# Side-chain substitutions in a minibinder against a bacterial STAS domain-containing protein

The target was a STAS domain-containing protein from Bacteria.

Target sequence: MSDSPGITTLRLRPSLDPTAIEELLRDLRKARNTAVVVEAGDVARVSTVALQALLSAWMTWRSDGHDFHVAAASPALVDAAALLGLPRDFLAREGLAS

Starting minibinder sequence: SALEKAIKGVRKYVRENPEASELEAMRVAMKYLREELQNTSLDKFERGAEMIKAVEDAIEEAKEEVAEEA

Co-folded model of the target and the binder:
Amino acid sequence: MSDSPGITTLRLRPSLDPTAIEELLRDLRKARNTAVVVEAGDVARVSTVALQALLSAWMTWRSDGHDFHVAAASPALVDAAALLGLPRDFLAREGLAS
Amino acid sequence: SALEKAIKGVRKYVRENPEASELEAMRVAMKYLREELQNTSLDKFERGAEMIKAVEDAIEEAKEEVAEEA
């Protein structure tokens, strides 16, 4: 990888409240055009808006042609996505494949 | 509108299922909102977030109404 490898790692807070989501969105917008890994193993409290933010990012990165995946998605995060009936590809490690 | 249908749906669901979690009630709204939310880019995030907040508020109001009737 070059000096600026184009891989951005973002860590989610245990509680994905509105402040945490605003921070995530700012970080994602700054990371546009880089590959992104979201560390989600600490997530204990999940909101629908948080899931929407992750899904929107995943869709945006796919459209841009860059990799996006959530690493180590916590059981709380996975269960919430399933309960809402959202596609869970954005939470799976296979999401790193094009 | 899809949002009006989602709000009506969650209010009815919470009244019929007072022990339902917020996410279980939100799933009812997702029947009406899913396509729009699943296709929303980061540039349009705030619109989706506003719809979700409106549904969350409706769920809370309905749960409060049920709790007061108990």
């Amino acid at each position: 990888m070059s000096d600026s490898p184009g891989i951005t790692t973002l860590r989610l807070r245990p509680s994905l409240d509105p402040t945490a989501i605003e921070e995530l969105l700012r970080d994602l917008r700054k990371a546009r055009n880089t590959a992104v890994v979201v560390e989600a193993g600490d997530v204990a409290r999940v909101s629908t808006v948080a899931l929407q933010a992750l899904l929107s990012a995943w869709m945006t990165w796919r459209s841009d042609g860059h990799d996006f995946h959530v690493a180590a998605a916590s059981p709380a995060l996975v269960d919430a996505a399933a309960l809402l009936g959202l596609p869970r590809d954005f939470l799976a490690r296979e999401g790193l494949a094009s | 509108s899809a949002l009006e249908k989602a709000i009506k749906g969650v209010r009815k669901y919470v009244r019929e299922n007072p022990e339902a979690s917020e996410l279980e009630a939100m799933r009812v709204a997702m029947k009406y909102l899913r396509e729009e939310l699943q296709n929303t880019s980061l540039d349009k995030f705030e619109r989706g977030a506003e719809m979700i907040k409106a549904v969350e508020d409706a769920i809370e109001e309905a749960k409060e109404e049920v709790a007061e009737e108990a």

All structures and outcomes described here were computed, and none rests on a measured affinity.

## Helix 2 and the approach to helix 3

In trial 1, M30V+Q38F+L42Y left predicted binding essentially unchanged. Binder Val30 only grazed target Leu84, against which methionine had packed, while Phe38 traded target Pro87 for Leu55 and Leu86. Tyr42 reached target Leu25 but lost the backbone hydrogen bond to Thr60, and binder Glu46 lost its salt bridge to target Arg29. Gains and losses may have cancelled, and the starting design remained the running best.

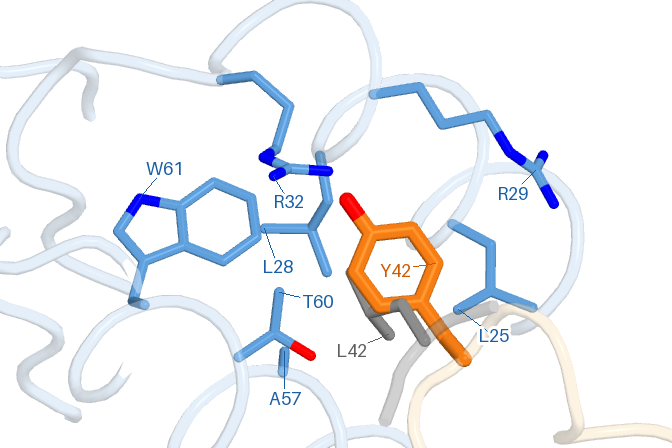
L42Y near target Leu25, Thr60 and Trp61, with the old side chain in gray, the new one in orange and target residues in blue. Only one of the repeated predictions is pictured each time, with dashes for its possible hydrogen bonds; only those that persist from model to model count as bonds in the text.

Trial 2, L42A+F45L, had a large negative predicted effect and yielded no reliable pose. Binder Leu42 had rested on target Ser56, Thr60 and Trp61, and binder Phe45 on target Leu25, Val49, Gln52 and Ala53. Shrinking both side chains probably removed too much buried surface, and the pair was discarded.

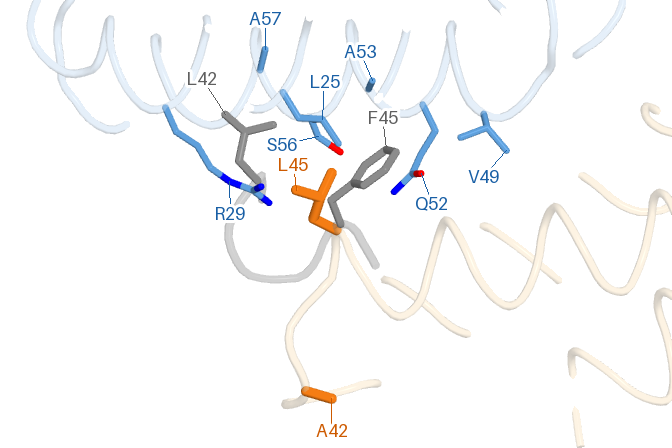
L42A+F45L overlaid on the earlier pose, near target Leu25, Val49, Gln52, Ala53 and Ser56.

The variant in trial 3, L23M+R34I+F45Y, was predicted to bind more tightly and became the running best. Binder Tyr45 kept the ring's contacts, reached target Ile21 and hydrogen-bonded to the backbone of Val49, as its added hydroxyl would allow. Met23 stayed on target Leu83 and Leu84 but left Ala80. Ile34 gave up arginine's hydrogen bond to the target Gly85 backbone and only brushed Leu55, Leu86 and Pro87. Tyrosine offered the clearest explanation, although it was not tested alone.

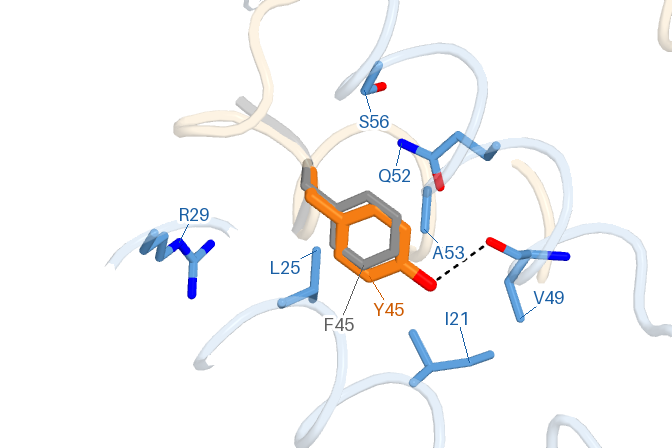
F45Y among target Ile21, Leu25, Val49, Gln52 and Ala53.

For R27A+Q38L, in trial 4, the predicted effect was positive, and both substitutions were carried forward. Binder Ala27 still packed against target Leu84, without arginine's hydrogen bonds to the backbone of Ala82 and Leu83. Leu38 settled against target Leu55, Met59 and Pro87, which glutamine had scarcely reached. Better packing on this nonpolar patch may have outweighed the lost polar contacts.

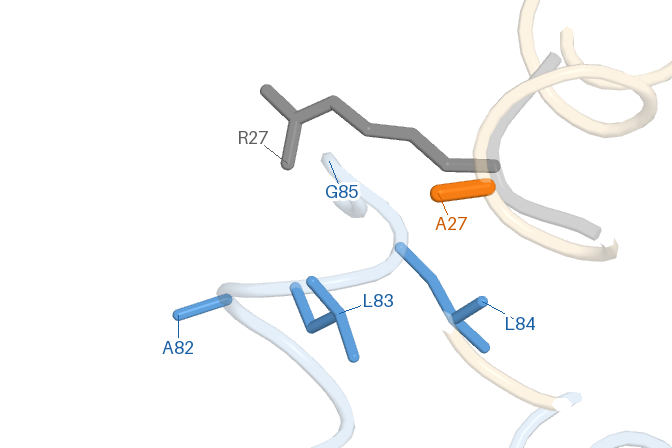
R27A beside target Ala82, Leu83, Leu84 and Gly85.

## The connecting loop and its flanking helices

Trial 5 introduced T40M+K44E, with a neutral predicted effect. Binder Met40 made only glancing contact with target Gln52, Ser56 and Met59, and lacked threonine's backbone hydrogen bond to Ser56. Binder position 44 had no persistent target contact as either lysine or glutamate, which may explain why a charge reversal was tolerated. The running best was retained.

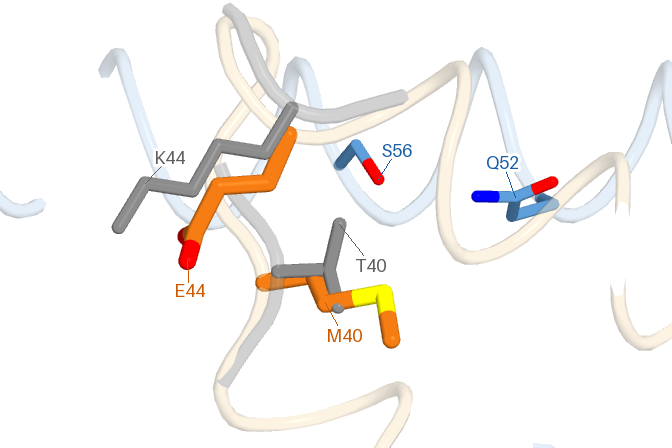
T40M+K44E, with target Gln52 and Ser56.

With A27G+I34L+D43L, in trial 6, the binder was predicted to bind far more weakly, and no dependable pose emerged. Binder Asp43 had formed a salt bridge with target Arg32, which leucine cannot make. Glycine removed the methyl group that Ala27 had placed on target Leu84 and could also have loosened helix 2. The exchange at the lightly engaged position 34 seemed milder, but the three could not be separated, and none was kept.

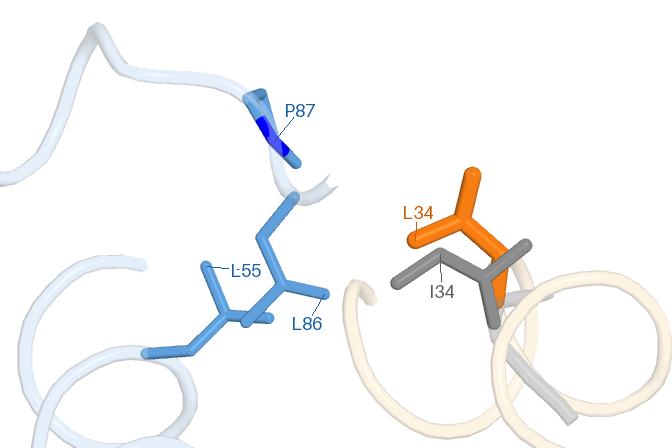
I34L near target Leu55, Leu86 and Pro87.

Trial 7, M30F+D43E+A49I, likewise had a strongly negative predicted effect and was set aside. Binder Glu43 preserved the salt bridge to target Arg32, and Phe30 added target Thr48 to its contacts. Ile49 packed on target Val49 and Gln52, but the backbone hydrogen bonds from binder positions 45 and 49 to Gln52 disappeared, as did binder Ile52's packing on target Val49. The bulkier side chains may have pushed helix 3 out of its close fit.

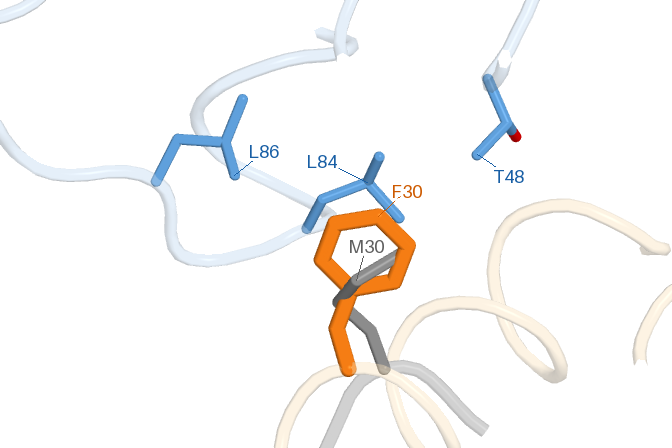
M30F beside target Thr48, Leu84 and Leu86.

## The surface around target Thr48, Val49 and Leu83

In trial 8, M23S+I52Q was predicted to bind much more weakly, could not be placed on the target with confidence, and was dropped. Binder Met23 had covered target Leu83 and Leu84, and binder Ile52 had packed on target Thr48, Val49 and Gln52. Polar replacements probably left this largely hydrophobic surface without suitable partners.

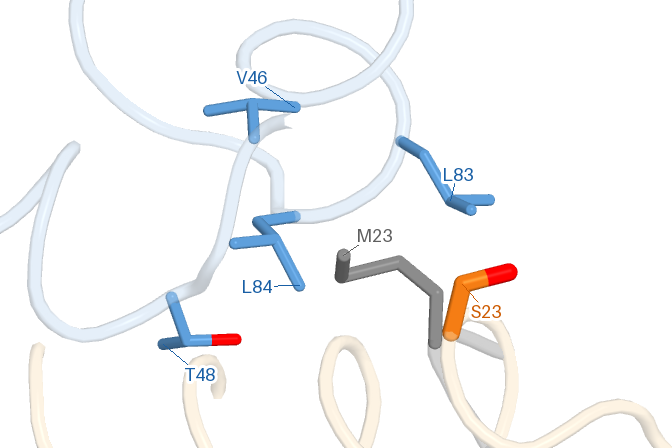
M23S overlaid on the earlier pose, near target Val46, Thr48, Leu83 and Leu84.

The predicted effect of I34T+Y45F+E56I, in trial 9, was negative, so the running best stood. Binder Phe45 retained most of the ring's packing but lost target Ile21 and the hydrogen bond to the Val49 backbone. Thr34 only brushed target Leu86, binder Met30 lost its packing on that residue, and Ile56 made no lasting contact. Together with trial 3, this suggested a useful role for the tyrosine hydroxyl without isolating it.

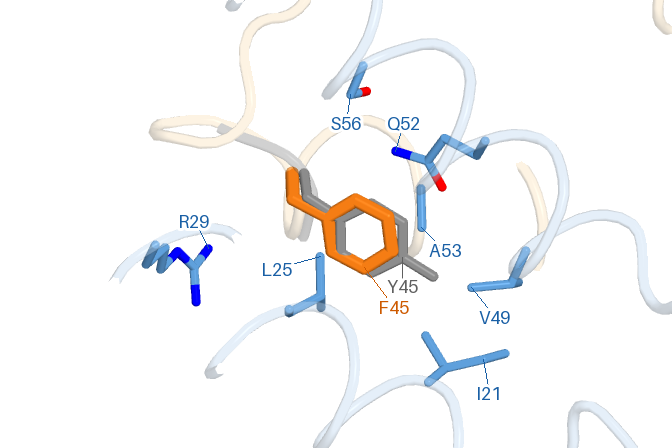
Y45F among target Ile21, Leu25, Val49, Gln52 and Ala53.

Trial 10 combined A27M+A49L; the variant was predicted to bind far more weakly and was not adopted. Binder Met27 packed on target Leu83 instead of Leu84. Leu49 touched target Val49 but lost the backbone hydrogen bond to Gln52, and binder Leu42 shifted its packing from target Thr60 to Ser56. As in trial 7, a larger residue at binder position 49 may have kept the backbone from approaching closely.

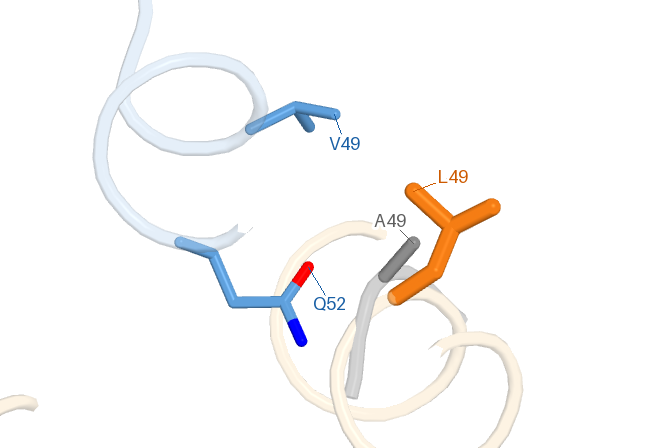
A49L opposite target Val49 and Gln52.

For M23E+M26Q, in trial 11, the predicted effect was markedly negative, and the pair was rejected. Binder Gln26 formed a hydrogen bond to target Thr48 in place of methionine's packing on Thr48 and Leu84. Glu23 stayed against target Leu83 but also lost Leu84. The new hydrogen bond apparently did not compensate for reduced hydrophobic cover and a charge placed beside a leucine.

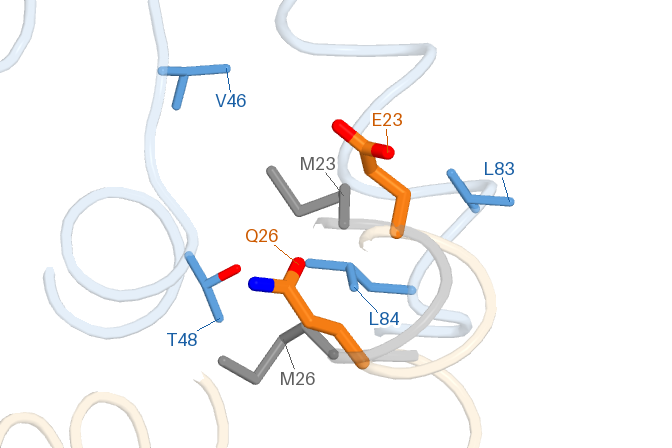
M23E+M26Q near target Val46, Thr48, Leu83 and Leu84.

Trial 12, E24K+E56R, gave a variant predicted to bind much more weakly, again leaving the running best in place. Binder Lys24 packed on target Leu83 as glutamate had, while Arg56 lost a marginal contact with target Thr48. Binder Ala49 also lost its backbone hydrogen bond to target Gln52. These modest changes did not explain the size of the effect, although the double charge reversal may have been electrostatically unfavorable.

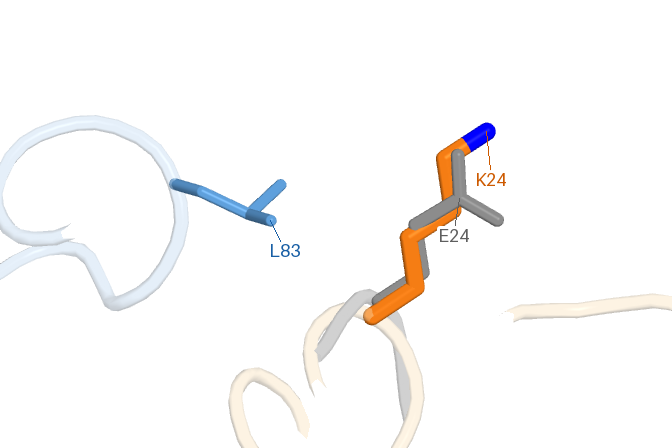
E24K beside target Leu83.

## The loop and the first turn of helix 3

In trial 13, N39Q+T40M+S41P was predicted to bind more tightly and became the running best. Binder Gln39, like asparagine, made no steady contact, and Pro41 lightly touched target Ser56, Met59 and Thr60. Met40 this time kept the backbone hydrogen bond to Ser56. Binder Leu42 gained a backbone-to-backbone hydrogen bond with the same serine, while losing its packing on target Trp61. Proline may have stiffened the loop in a favorable shape, since T40M had brought no gain alongside K44E, but its contribution was not isolated.

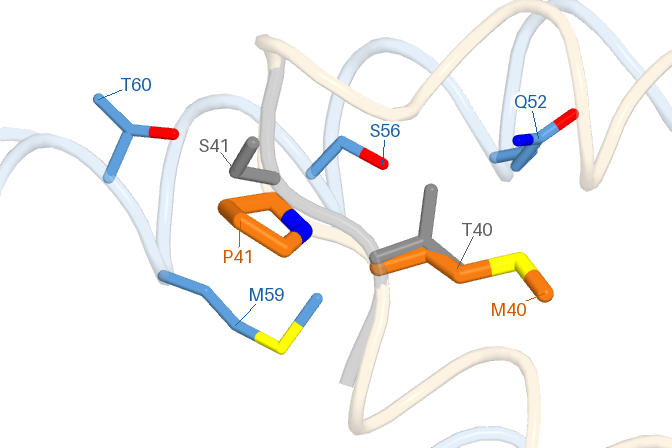
T40M+S41P near target Gln52, Ser56, Met59 and Thr60.

M23R+M40Q+Y45E, in trial 14, had a large negative predicted effect, produced no credible pose and was discarded. Binder Glu45 replaced the ring that had lain on target Leu25, Gln52 and Ala53, and Arg23 put a charge where methionine had met target Leu83 and Leu84. Both changes probably mismatched nonpolar sites. Binder position 40 had bonded through its backbone, making glutamine a less obvious cause.

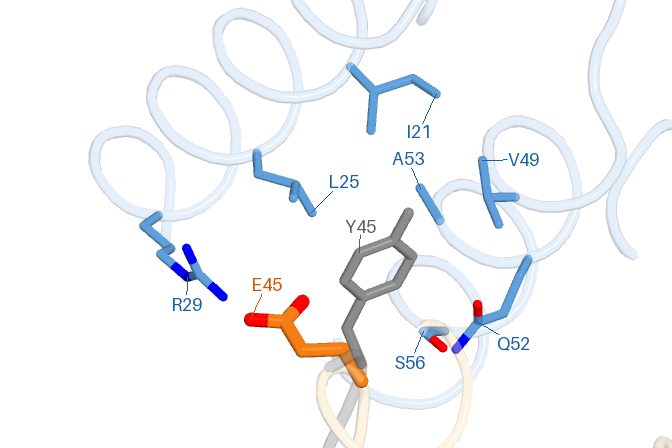
Y45E overlaid on the earlier pose, among target Leu25, Val49, Gln52 and Ala53.

The variant in trial 15, Y45H+E46D, was predicted to bind more weakly and was not kept. Binder His45 still packed on target Leu25 and Ala53 and hydrogen-bonded to Gln52, but lost the bond to the Val49 backbone. Asp46 no longer formed a salt bridge with target Arg29, plausibly because it was too short. The backbone hydrogen bonds from binder Leu42 to target Ser56 and from binder Ala49 to target Gln52 also vanished.

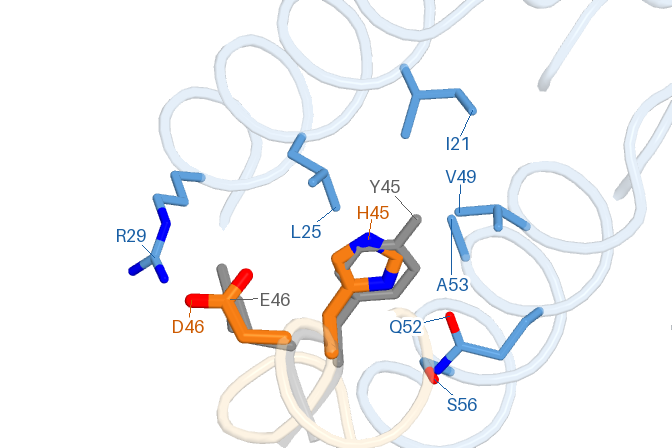
Y45H+E46D near target Leu25, Arg29, Val49, Gln52 and Ala53.

In trial 16, the predicted effect of L38E+L42I+A49G was strongly negative, and the running best was unchanged. Binder Glu38 made only faint contact with target Leu55 and Met59, where leucine had packed. Gly49 lost the backbone hydrogen bond to target Gln52 and may have destabilized helix 3. Ile42 spread across target Leu25, Arg29, Ser56, Ala57, Thr60 and Trp61 but lost the backbone-to-backbone bond with Ser56. Its broader contacts did not rescue the combination.

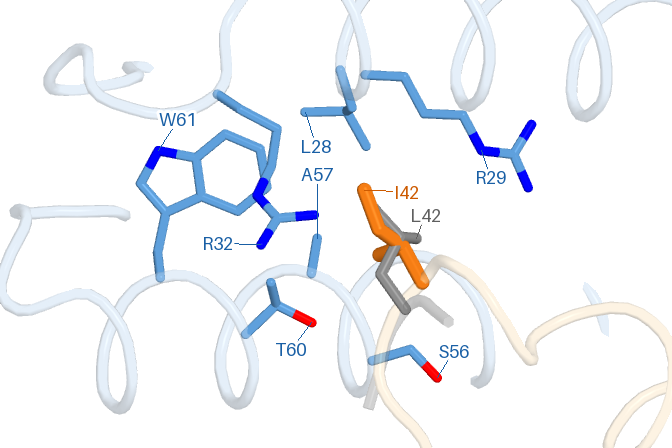
L42I among target Arg29, Ser56, Ala57, Thr60 and Trp61.

## The final design and the target's preferences

The best design overall came from trial 13 and carried L23M+R27A+R34I+Q38L+N39Q+T40M+S41P+F45Y. Its interface was modelled with confidence, and it was predicted to bind far more tightly than the starting design.

Final sequence: SALEKAIKGVRKYVRENPEASEMEAMAVAMKYLIEELLQMPLDKYERGAEMIKAVEDAIEEAKEEVAEEA

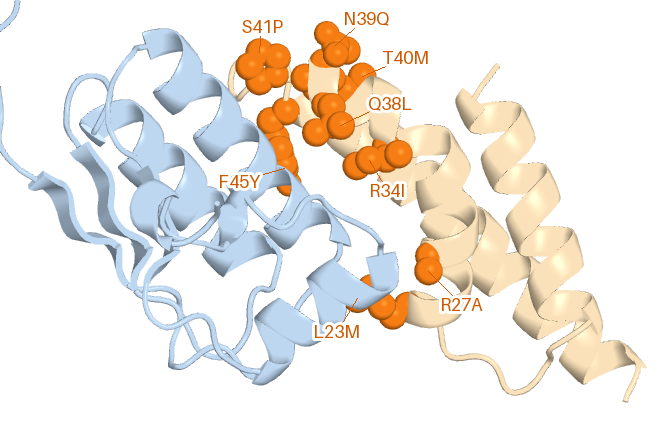
The whole final complex, with the target in pale blue, the binder in pale orange and side chains that differ from the start as orange spheres.

The predictions favored a largely hydrophobic binder face, although these preferences were inferred from substitutions made in combination. On helix 2, methionines at positions 23, 26 and 30 and a small alanine at 27 covered the target patch formed by Thr48, Leu83, Leu84 and Leu86, while Leu38 suited target Leu55 and Met59. On helix 3, tyrosine was favored at position 45, packing on target Leu25, Gln52 and Ala53 and hydrogen-bonding to the Val49 backbone. Alanine at binder position 49 allowed a close approach to target Gln52, and binder Ile52 covered target Thr48 and Val49.

In the loop, the favored Met40, Pro41 and Leu42 arrangement presented backbone groups to target Ser56 and Thr60. Nearby, binder Asp43 and Glu46 paired with target Arg32 and Arg29.

The predictions disfavored combinations that put polar or charged residues at binder positions 23, 26 or 52, a charge at 38, smaller side chains at 45, or glycine or bulky aliphatic residues at 27 or 49. The same held for removing the acid at 43, shortening it at 46, or reversing the charges at 24 and 56 together. Added packing was generally not favored when it came at the expense of backbone hydrogen bonds to target Gln52 or Ser56.